# Fitting a minibinder to a Halothiobacillus zinc-binding domain

How can a small protein grip a mostly helical surface where nonpolar side chains lie among acids and bases? Covering the nonpolar groups frees them from water, but any charge buried along with them needs a partner. This is the problem posed by our target, a chemoreceptor zinc-binding domain-containing protein from an unclassified Halothiobacillus.

Target sequence: MGMLNWLKARLSGDQTSELILKKGEEELHGLNLKEALDAHEAWNTRLKSILAGTSTESIQVSEIAQDCNCHLGKWIYGSGKKSHSSYEEYAILRKTHAEFHLCAGEILMEHQAGNHDVAENLLKSKFRNLSNRIQLDLVRLFTKA

The starting design is a 63-residue minibinder that meets the target with two helices.

Starting sequence: DQEALEKFMKKLKEFFQLFAKQIEKRTSDPEDKEWMMRMIKRRVKRMLKRAKKKKKKKKKKKQ

Structure prediction before any mutation:
Amino acid sequence: MGMLNWLKARLSGDQTSELILKKGEEELHGLNLKEALDAHEAWNTRLKSILAGTSTESIQVSEIAQDCNCHLGKWIYGSGKKSHSSYEEYAILRKTHAEFHLCAGEILMEHQAGNHDVAENLLKSKFRNLSNRIQLDLVRLFTKA
Amino acid sequence: DQEALEKFMKKLKEFFQLFAKQIEKRTSDPEDKEWMMRMIKRRVKRMLKRAKKKKKKKKKKKQ
Repeated sequence: MGMLNWLKARLSGDQTSELILKKGEEELHGLNLKEALDAHEAWNTRLKSILAGTSTESIQVSEIAQDCNCHLGKWIYGSGKKSHSSYEEYAILRKTHAEFHLCAGEILMEHQAGNHDVAENLLKSKFRNLSNRIQLDLVRLFTKA
Repeated sequence: DQEALEKFMKKLKEFFQLFAKQIEKRTSDPEDKEWMMRMIKRRVKRMLKRAKKKKKKKKKKKQ
């Protein structure tokens, strides 16, 4: 419960809270909670740079849309699946994460098609919401496990 | 124009086909496969509708 309250404060803009984890709470079969949260928060900055044309990153829609290629995705379909596939929170996380990557693919595809207003709107609305939901789903899974 | 719409539709088809191919790697549960299929179909349908609407606005503006 402390993790969830901390995340909710962080997502509402409160940066003064400090996350204090008990022994055994910081990792779940090789997935570090803070690293996973930070990596998925960084996706907003990554896509923002691509849409602004300031990124030199060469990324394909086919790569970005696949939920199995990122660090969290590798855990979901690897050790996470083996150890936690029976948890409702795991199933929720996997589905939200899949939607997140599809949304990222949609954003990039619209951008490449010249639909810059559509891509930017998706980034600020649906993608931001999915990013926040992944972080909530992660914390809920870590709390339950 | 019409060429741009056709190029976008080709990319949408490739996007759909990629995801459909990957479903088997992500799950063996039939209900989950159906959920994933509905998710991509809904997204592709929305993207196509948006692209056709934009083409219609462009044609109207040129007239």

All structures and binding outcomes here are computed, not measured in a laboratory. Each round is compared with the current lead, the best design so far. Binder residues discussed are numbered 50 or below, and target residues 60 or above.

## The charged edges and the Leu102 patch

Round 1. Is the variant with Arg26 to Val and Arg50 to Leu a stronger binder?

Prediction: no, it is far weaker. In the starting design, Arg26 on the first helix forms a salt bridge with target Asp67, and Arg50 on the second pairs with Glu106 and Glu110. The variant has no reliable docked position, plausibly because nonpolar side chains cannot partner these acids.

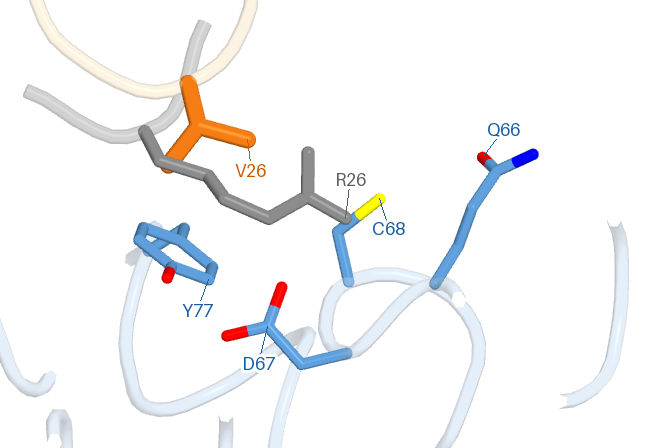
Arg26 to Val near target Asp67 and Tyr77, with the old side chain gray, the new one orange and target residues blue. Each close-up shows one of several predicted models, with close polar atoms joined by dashes; only those that persist from model to model count as bonds in the text.

Round 2. Do Arg26 to Leu and Met47 to Lys bring a gain, a loss or no change?

Prediction: a large loss, again without a dependable pose. Leucine cannot replace the salt bridge to target Asp67, and lysine puts a charge where Met47 rests against Glu106 and Met109. Either could be responsible.

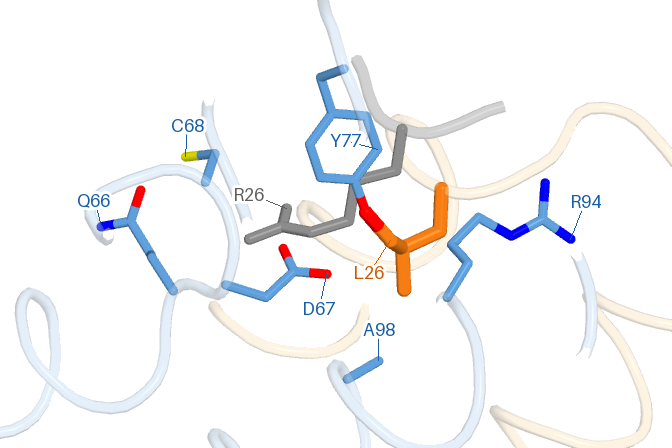
Arg26 to Leu, with target Gln66, Asp67 and Tyr77.

Round 3. What should we expect from Met39 to Ile and Arg43 to His?

Prediction: binding comparable to the current lead. On the second helix, Ile39 keeps target Leu102 but gives up Ala98 and Glu99. His43 trades a salt bridge with Glu106 for a hydrogen bond and removes a positive charge near Lys126, although Arg46 now approaches that lysine. Position 43 apparently can do without arginine.

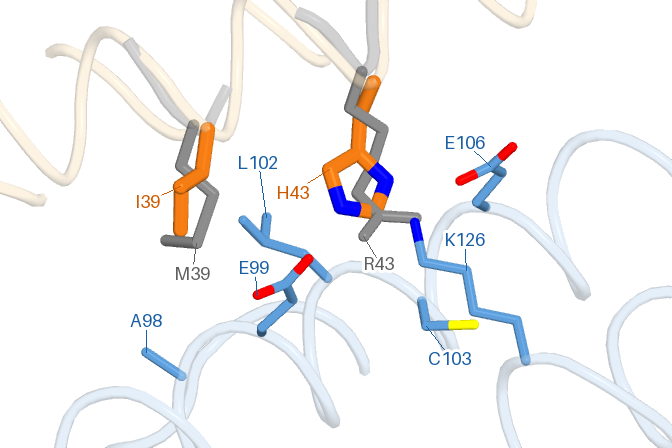
Arg43 to His and Met39 to Ile, with target Leu102, Glu106 and Lys126.

Round 4. What do Arg26 to Glu and Asp32 to Ala do to affinity?

Prediction: they lower it sharply, leaving the placement uncertain. Glu26 would face target Asp67 with a like charge, while Ala32, on the second helix, cannot keep the salt bridge to Arg94.

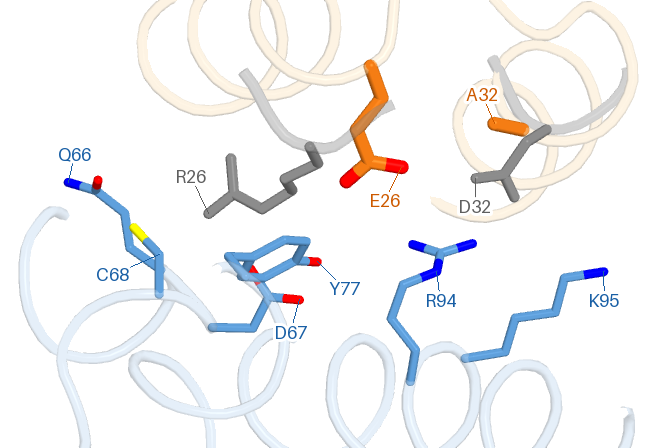
Arg26 to Glu and Asp32 to Ala, laid onto the earlier design's pose near target Asp67 and Arg94.

Round 5. Do Phe19 to Arg and Met36 to Leu make a stronger binder?

Prediction: no, a much weaker one, with no trustworthy pose. Phe19 on the first helix lies against target Leu102, whereas Met36 on the second only grazes Arg94. A charge beside leucine seems the likelier problem, though neither substitution is tested alone.

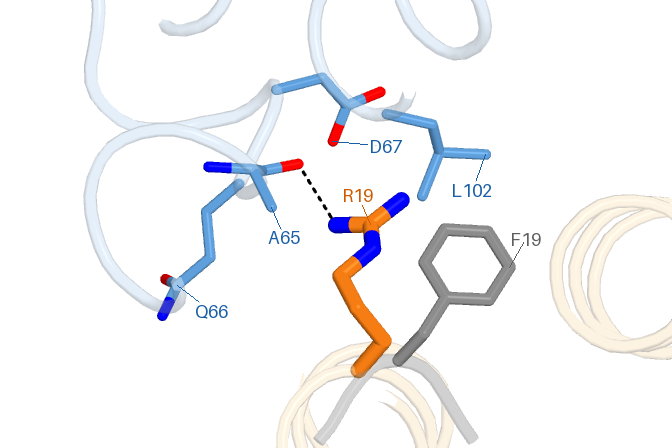
Phe19 to Arg, with target Ala65, Gln66 and Leu102.

Round 6. Are Met36 to Lys and Arg43 to Phe a gain, a loss or neutral?

Prediction: a gain, and both carry forward in the new lead. Lys36 forms a salt bridge with target Asp67 and a hydrogen bond to Gln66. Phe43 covers Leu102 and Glu106 without bringing a charge near Lys126. The binder also shifts: Phe19 gains Ala65 and Gln66, and Arg26 leaves Asp67 for Glu63. The benefit may come from either substitution or from this reseating.

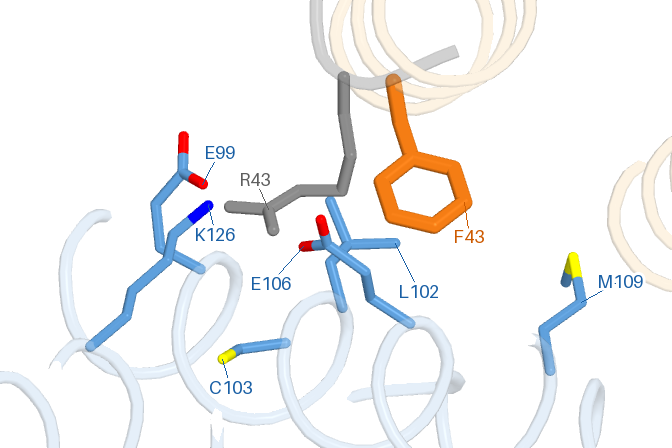
Arg43 to Phe, with target Leu102, Glu106 and Lys126.

Round 7. How should Gln22 to Leu, Arg26 to Gln and Phe43 to His compare with the current lead?

Prediction: binding is likely impaired. On the first helix, Leu22 cannot make glutamine's hydrogen bonds to target Ser62, Glu63 and Gln66. Gln26 gives up the Glu63 salt bridge for a hydrogen bond to Asp67. His43 keeps Leu102 and hydrogen-bonds to Lys126, so the lost polar contacts around Glu63 are the more plausible cost.

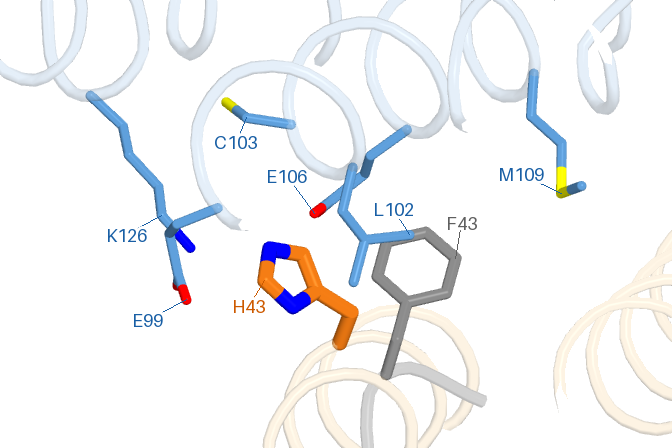
Phe43 to His, with target Glu99, Leu102 and Lys126.

Round 8. How do Arg26 to Lys and Lys36 to Thr affect affinity?

Prediction: it holds steady, and the lead is unchanged. Lys26 hydrogen-bonds to target Gln66 and Asn69 instead of pairing with Glu63. The short Thr36 loses Gln66 and Asp67 and merely brushes Tyr77. Both salt bridges seem dispensable in this combination, which cautions against crediting Lys36 alone for round 6.

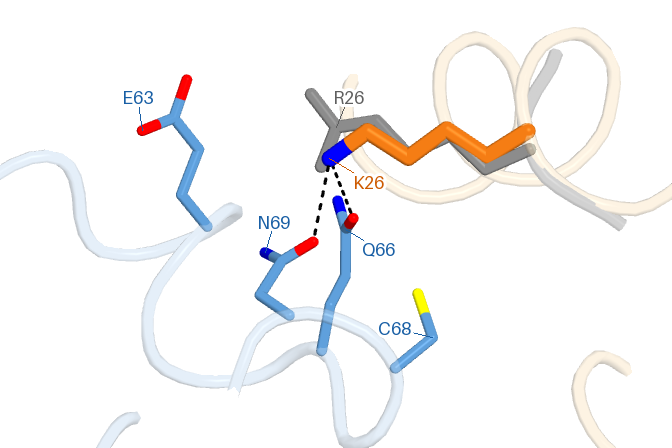
Arg26 to Lys, with target Glu63, Gln66 and Asn69.

## Around Arg94 and Tyr77

Round 9. Is the variant with Trp35 to Glu and Ile40 to Leu a stronger binder?

Prediction: yes, and it becomes the current lead. On the second helix, Trp35 lies against target Arg94, Lys95 and Ala98, while Glu35 forms a salt bridge with Arg94. An acid plausibly suits this basic patch better than a large ring. Leu40 has no lasting target contact, where isoleucine grazes Leu102, but it could contribute through the binder's own packing.

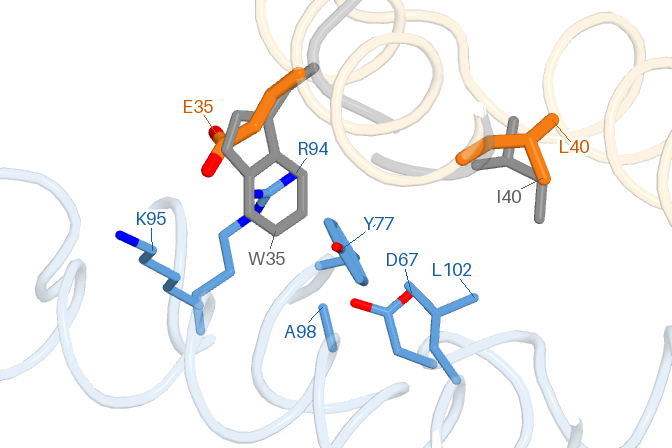
Trp35 to Glu and Ile40 to Leu, with target Arg94, Lys95 and Leu102.

Round 10. Do Leu12 to Ile, Thr27 to Phe and Phe43 to His amount to a gain, a loss or no change?

Prediction: a gain, and all three enter the lead. In the loop between the helices, Phe27 settles against target Cys68 and Tyr77, where threonine has no steady partner. His43 stays against Leu102 and Glu106 and adds a hydrogen bond to the Leu102 backbone. On the first helix, Ile12 loosens its contact with Met109, which Lys11 now reaches. Histidine 43 also appears in the weaker design of round 7, so its effect cannot be judged apart from its companions.

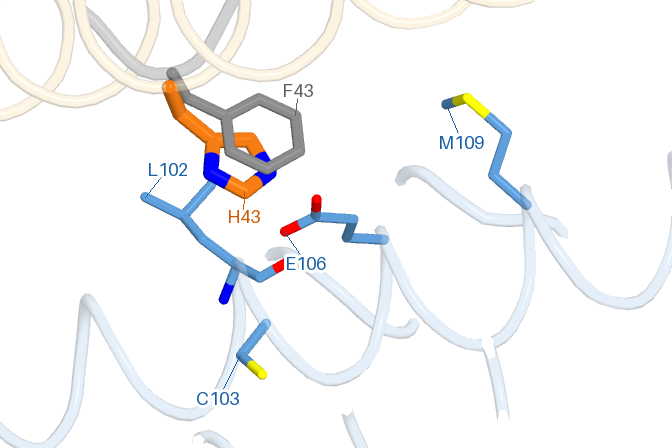
Phe43 to His, with target Leu102, Glu106 and Met109.

## From Met109 to Ser62, and the neighboring contacts

Round 11. What outcome should follow from Phe8 to Met, Lys11 to Met and Phe27 to Gln?

Prediction: binding is likely much impaired. On the first helix, Met8 keeps the ring's target partners, Met109, Glu110 and Ala113, but Met11 loses the hydrogen bond to Gln112. Gln27 keeps Tyr77 and loses Cys68, while Gln22 and Arg26 let go of Glu63. Small losses at both ends of the helix may add up.

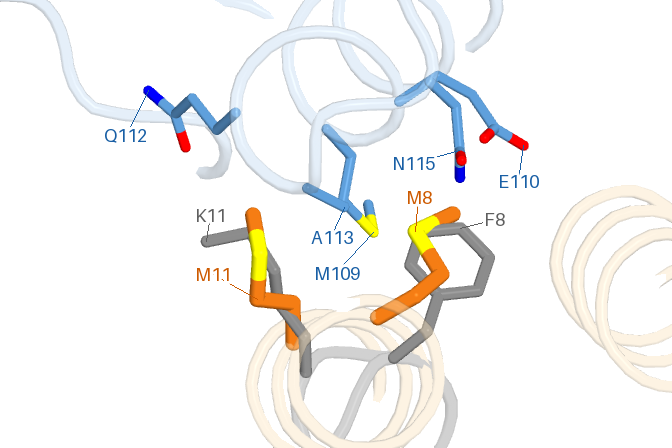
Phe8 to Met and Lys11 to Met, with target Met109, Gln112 and Ala113.

Round 12. What do Lys11 to Met and Met39 to Ile do to affinity?

Prediction: they lower it. Met11 touches target Met109 and Ala113 but loses Gln112. The shorter, branched Ile39 only skims Ala98, Glu99 and Leu102, where methionine fits closely. Ile39 is tolerated in round 3, so the cost may lie with Met11 or depend on the changed surroundings.

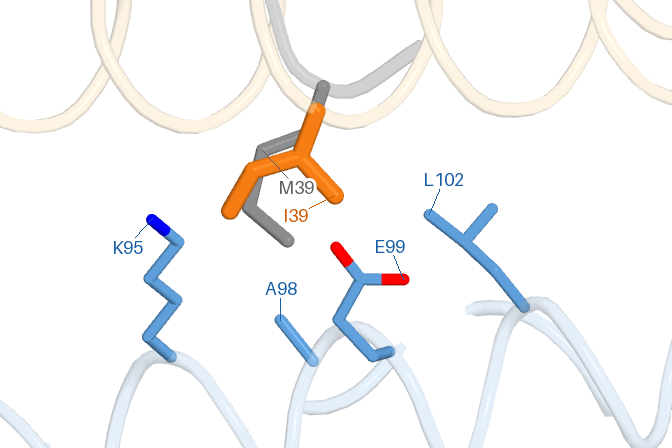
Met39 to Ile, with target Ala98, Glu99 and Leu102.

Round 13. Do Phe15 to Leu, Gln22 to Met and Asp29 to Glu strengthen binding?

Prediction: no, they weaken it greatly. Phe15, midway along the first helix, spans target Val61, Ser62, Ala65 and Met109, but leucine reaches only Val61 and Met109. Met22 forfeits glutamine's hydrogen bonds, and Glu29 in the loop loses the salt bridge to Lys81. Keeping a charge evidently does not guarantee keeping its partner.

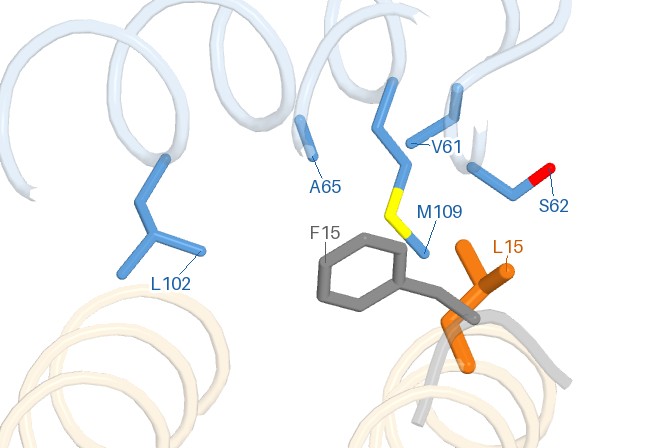
Phe15 to Leu, with target Val61, Ser62, Ala65 and Met109.

Round 14. Are Phe8 to Thr and Gln22 to Leu a gain, a loss or neutral?

Prediction: a large loss. The small Thr8 makes no steady contact where the ring covers target Met109, Glu110 and Ala113. Leu22 still touches Ser62 and Gln66, but its side chain cannot hydrogen-bond. Lys11 also leaves Gln112 for Glu110, and that new salt bridge apparently does not compensate.

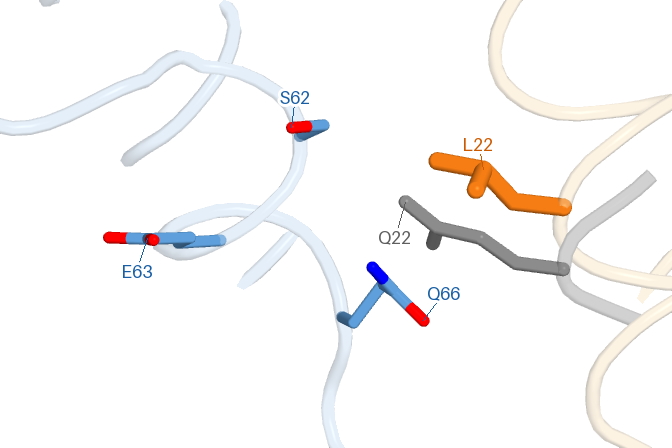
Gln22 to Leu, with target Ser62, Glu63 and Gln66.

Round 15. What should we expect from Phe15 to Ser, Phe19 to Asn and Asp32 to Glu?

Prediction: binding is likely impaired. Ser15 hardly reaches target Val61 and Met109, and Asn19 exchanges contact with Ala65 and Leu102 for a hydrogen bond to Gln66. Glu32 preserves the salt bridges to Lys81 and Arg94, which points toward the missing rings. The contacts do not explain why this loss is milder than that of round 13.

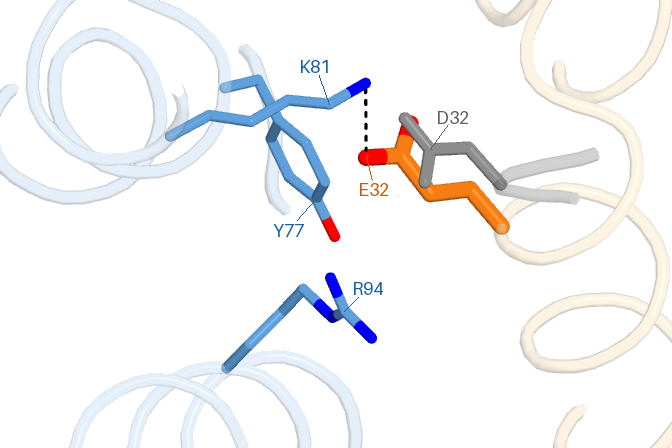
Asp32 to Glu, with target Tyr77, Lys81 and Arg94.

Round 16. How do Asp1 to Leu and Leu18 to Val affect affinity?

Prediction: no meaningful change, so the lead stays. Neither residue at the binder's N-terminus holds a target contact. On the first helix, Val18 rests on target Ser62, which leucine only brushes. Both positions seem peripheral.

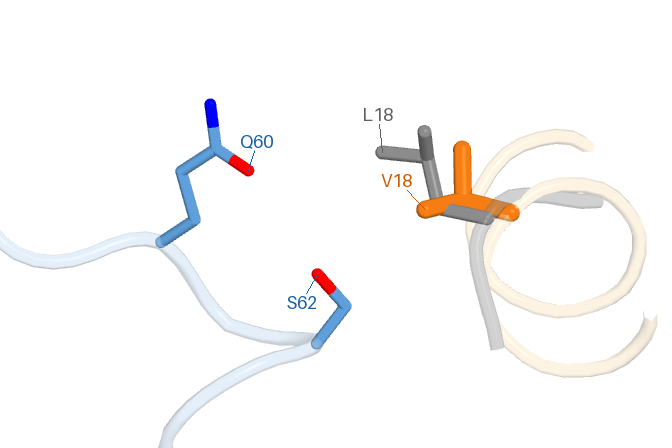
Leu18 to Val, with target Gln60 and Ser62.

Round 17. Is the variant with Phe15 to Val, Gln22 to Leu and Arg26 to His a stronger binder?

Prediction: no, it is far weaker. Val15 loses target Ser62 and Ala65, Leu22 loses glutamine's hydrogen bonds, and His26 keeps Cys68 without the Glu63 salt bridge. Lys11 also releases Met109 and Gln112, suggesting that the first helix loosens along its length.

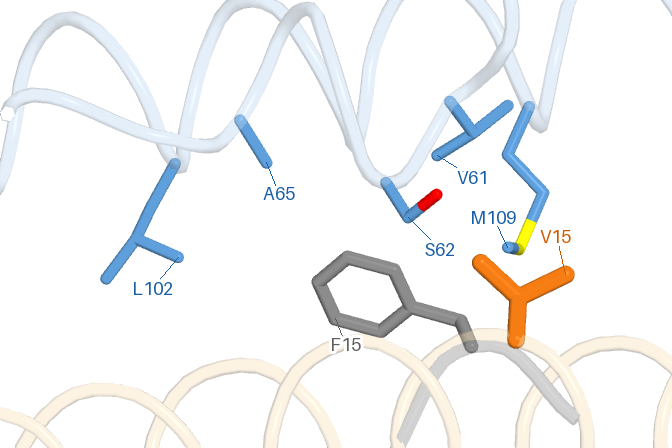
Phe15 to Val, with target Val61, Ser62, Ala65 and Met109.

Round 18. Do Phe15 to Leu and Lys36 to Glu bring a gain, a loss or no change?

Prediction: a large loss. Leu15 keeps target Val61 and Ser62 but misses Ala65 and Met109. Glu36 abandons Gln66 and Asp67 for Arg94, while Arg26 takes up Asp67. Since threonine is tolerated at position 36 in round 8, the smaller residue 15 or repulsion from Asp67 is a likelier cause than the missing lysine.

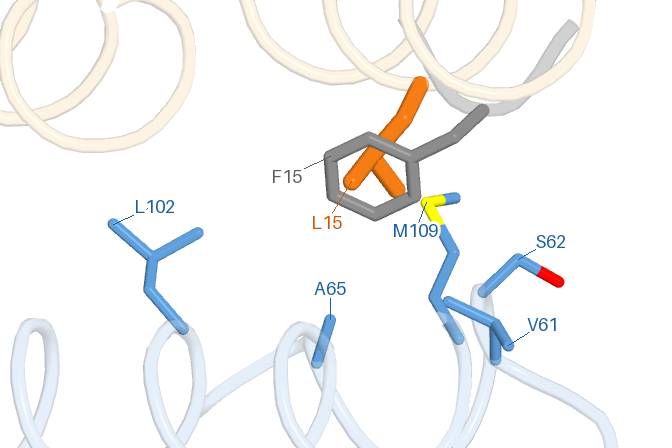
Phe15 to Leu, with target Val61, Ala65, Leu102 and Met109.

Round 19. How should Phe19 to Asn and Met39 to Tyr compare with the current lead?

Prediction: binding is likely impaired. Asn19 hydrogen-bonds to target Gln66 but leaves Ala65 and Leu102. The bulky Tyr39 lies against Lys95 and Ala98, losing Glu99 and Leu102. Both substitutions withdraw from the same nonpolar target residue, which may explain the decline.

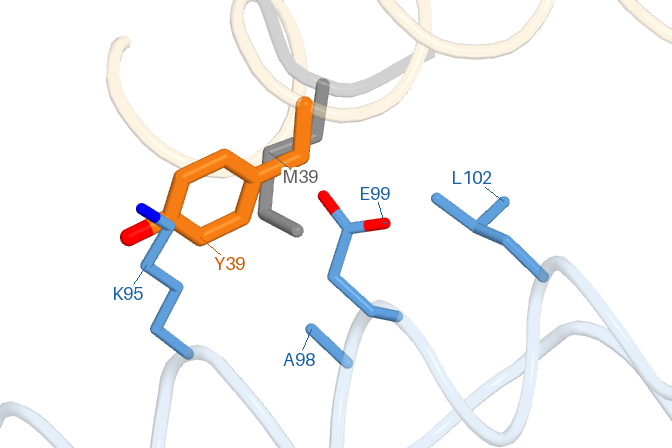
Met39 to Tyr, with target Lys95, Ala98, Glu99 and Leu102.

## The whole interface

The best design is the lead from round 10, with a confidently modelled interface and far better predicted binding than the start. Its substitutions are Leu12 to Ile, Thr27 to Phe, Trp35 to Glu, Met36 to Lys, Ile40 to Leu and Arg43 to His.

Final sequence: DQEALEKFMKKIKEFFQLFAKQIEKRFSDPEDKEEKMRMLKRHVKRMLKRAKKKKKKKKKKKQ

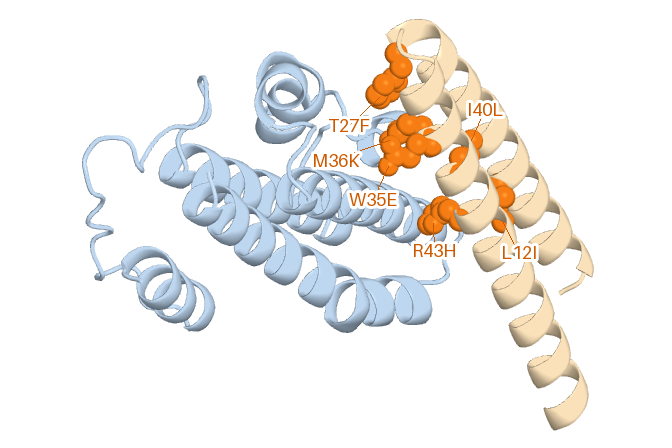
The final complex, with the target pale blue, the binder pale orange and side chains that differ from the start as orange spheres.

So what does this target want? Because substitutions come in groups, the preferences at single positions are inferences. The predictions favor aromatic rings at binder positions 8, 15 and 19, covering the surface formed by target Ala113, Met109, Val61, Ala65 and Leu102. They also favor Phe27 against Cys68 and Tyr77, flexible methionines at 39 and 47, and histidine or phenylalanine at 43.

Around this center, they favor matched polar groups: binder Gln22 for target Ser62, Glu63 and Gln66, Lys11 for Gln112, and arginine or lysine at 26. Acids at 29, 32 and 35 meet the basic patch of Lys81 and Arg94, while Arg46 and Arg50 meet the acidic patch of Glu106 and Glu110. Lys36 suits Asp67 but appears replaceable.

The predictions argue against shrinking the rings, making position 22 or 26 nonpolar, placing a charge at 19, or putting an acid near target Asp67.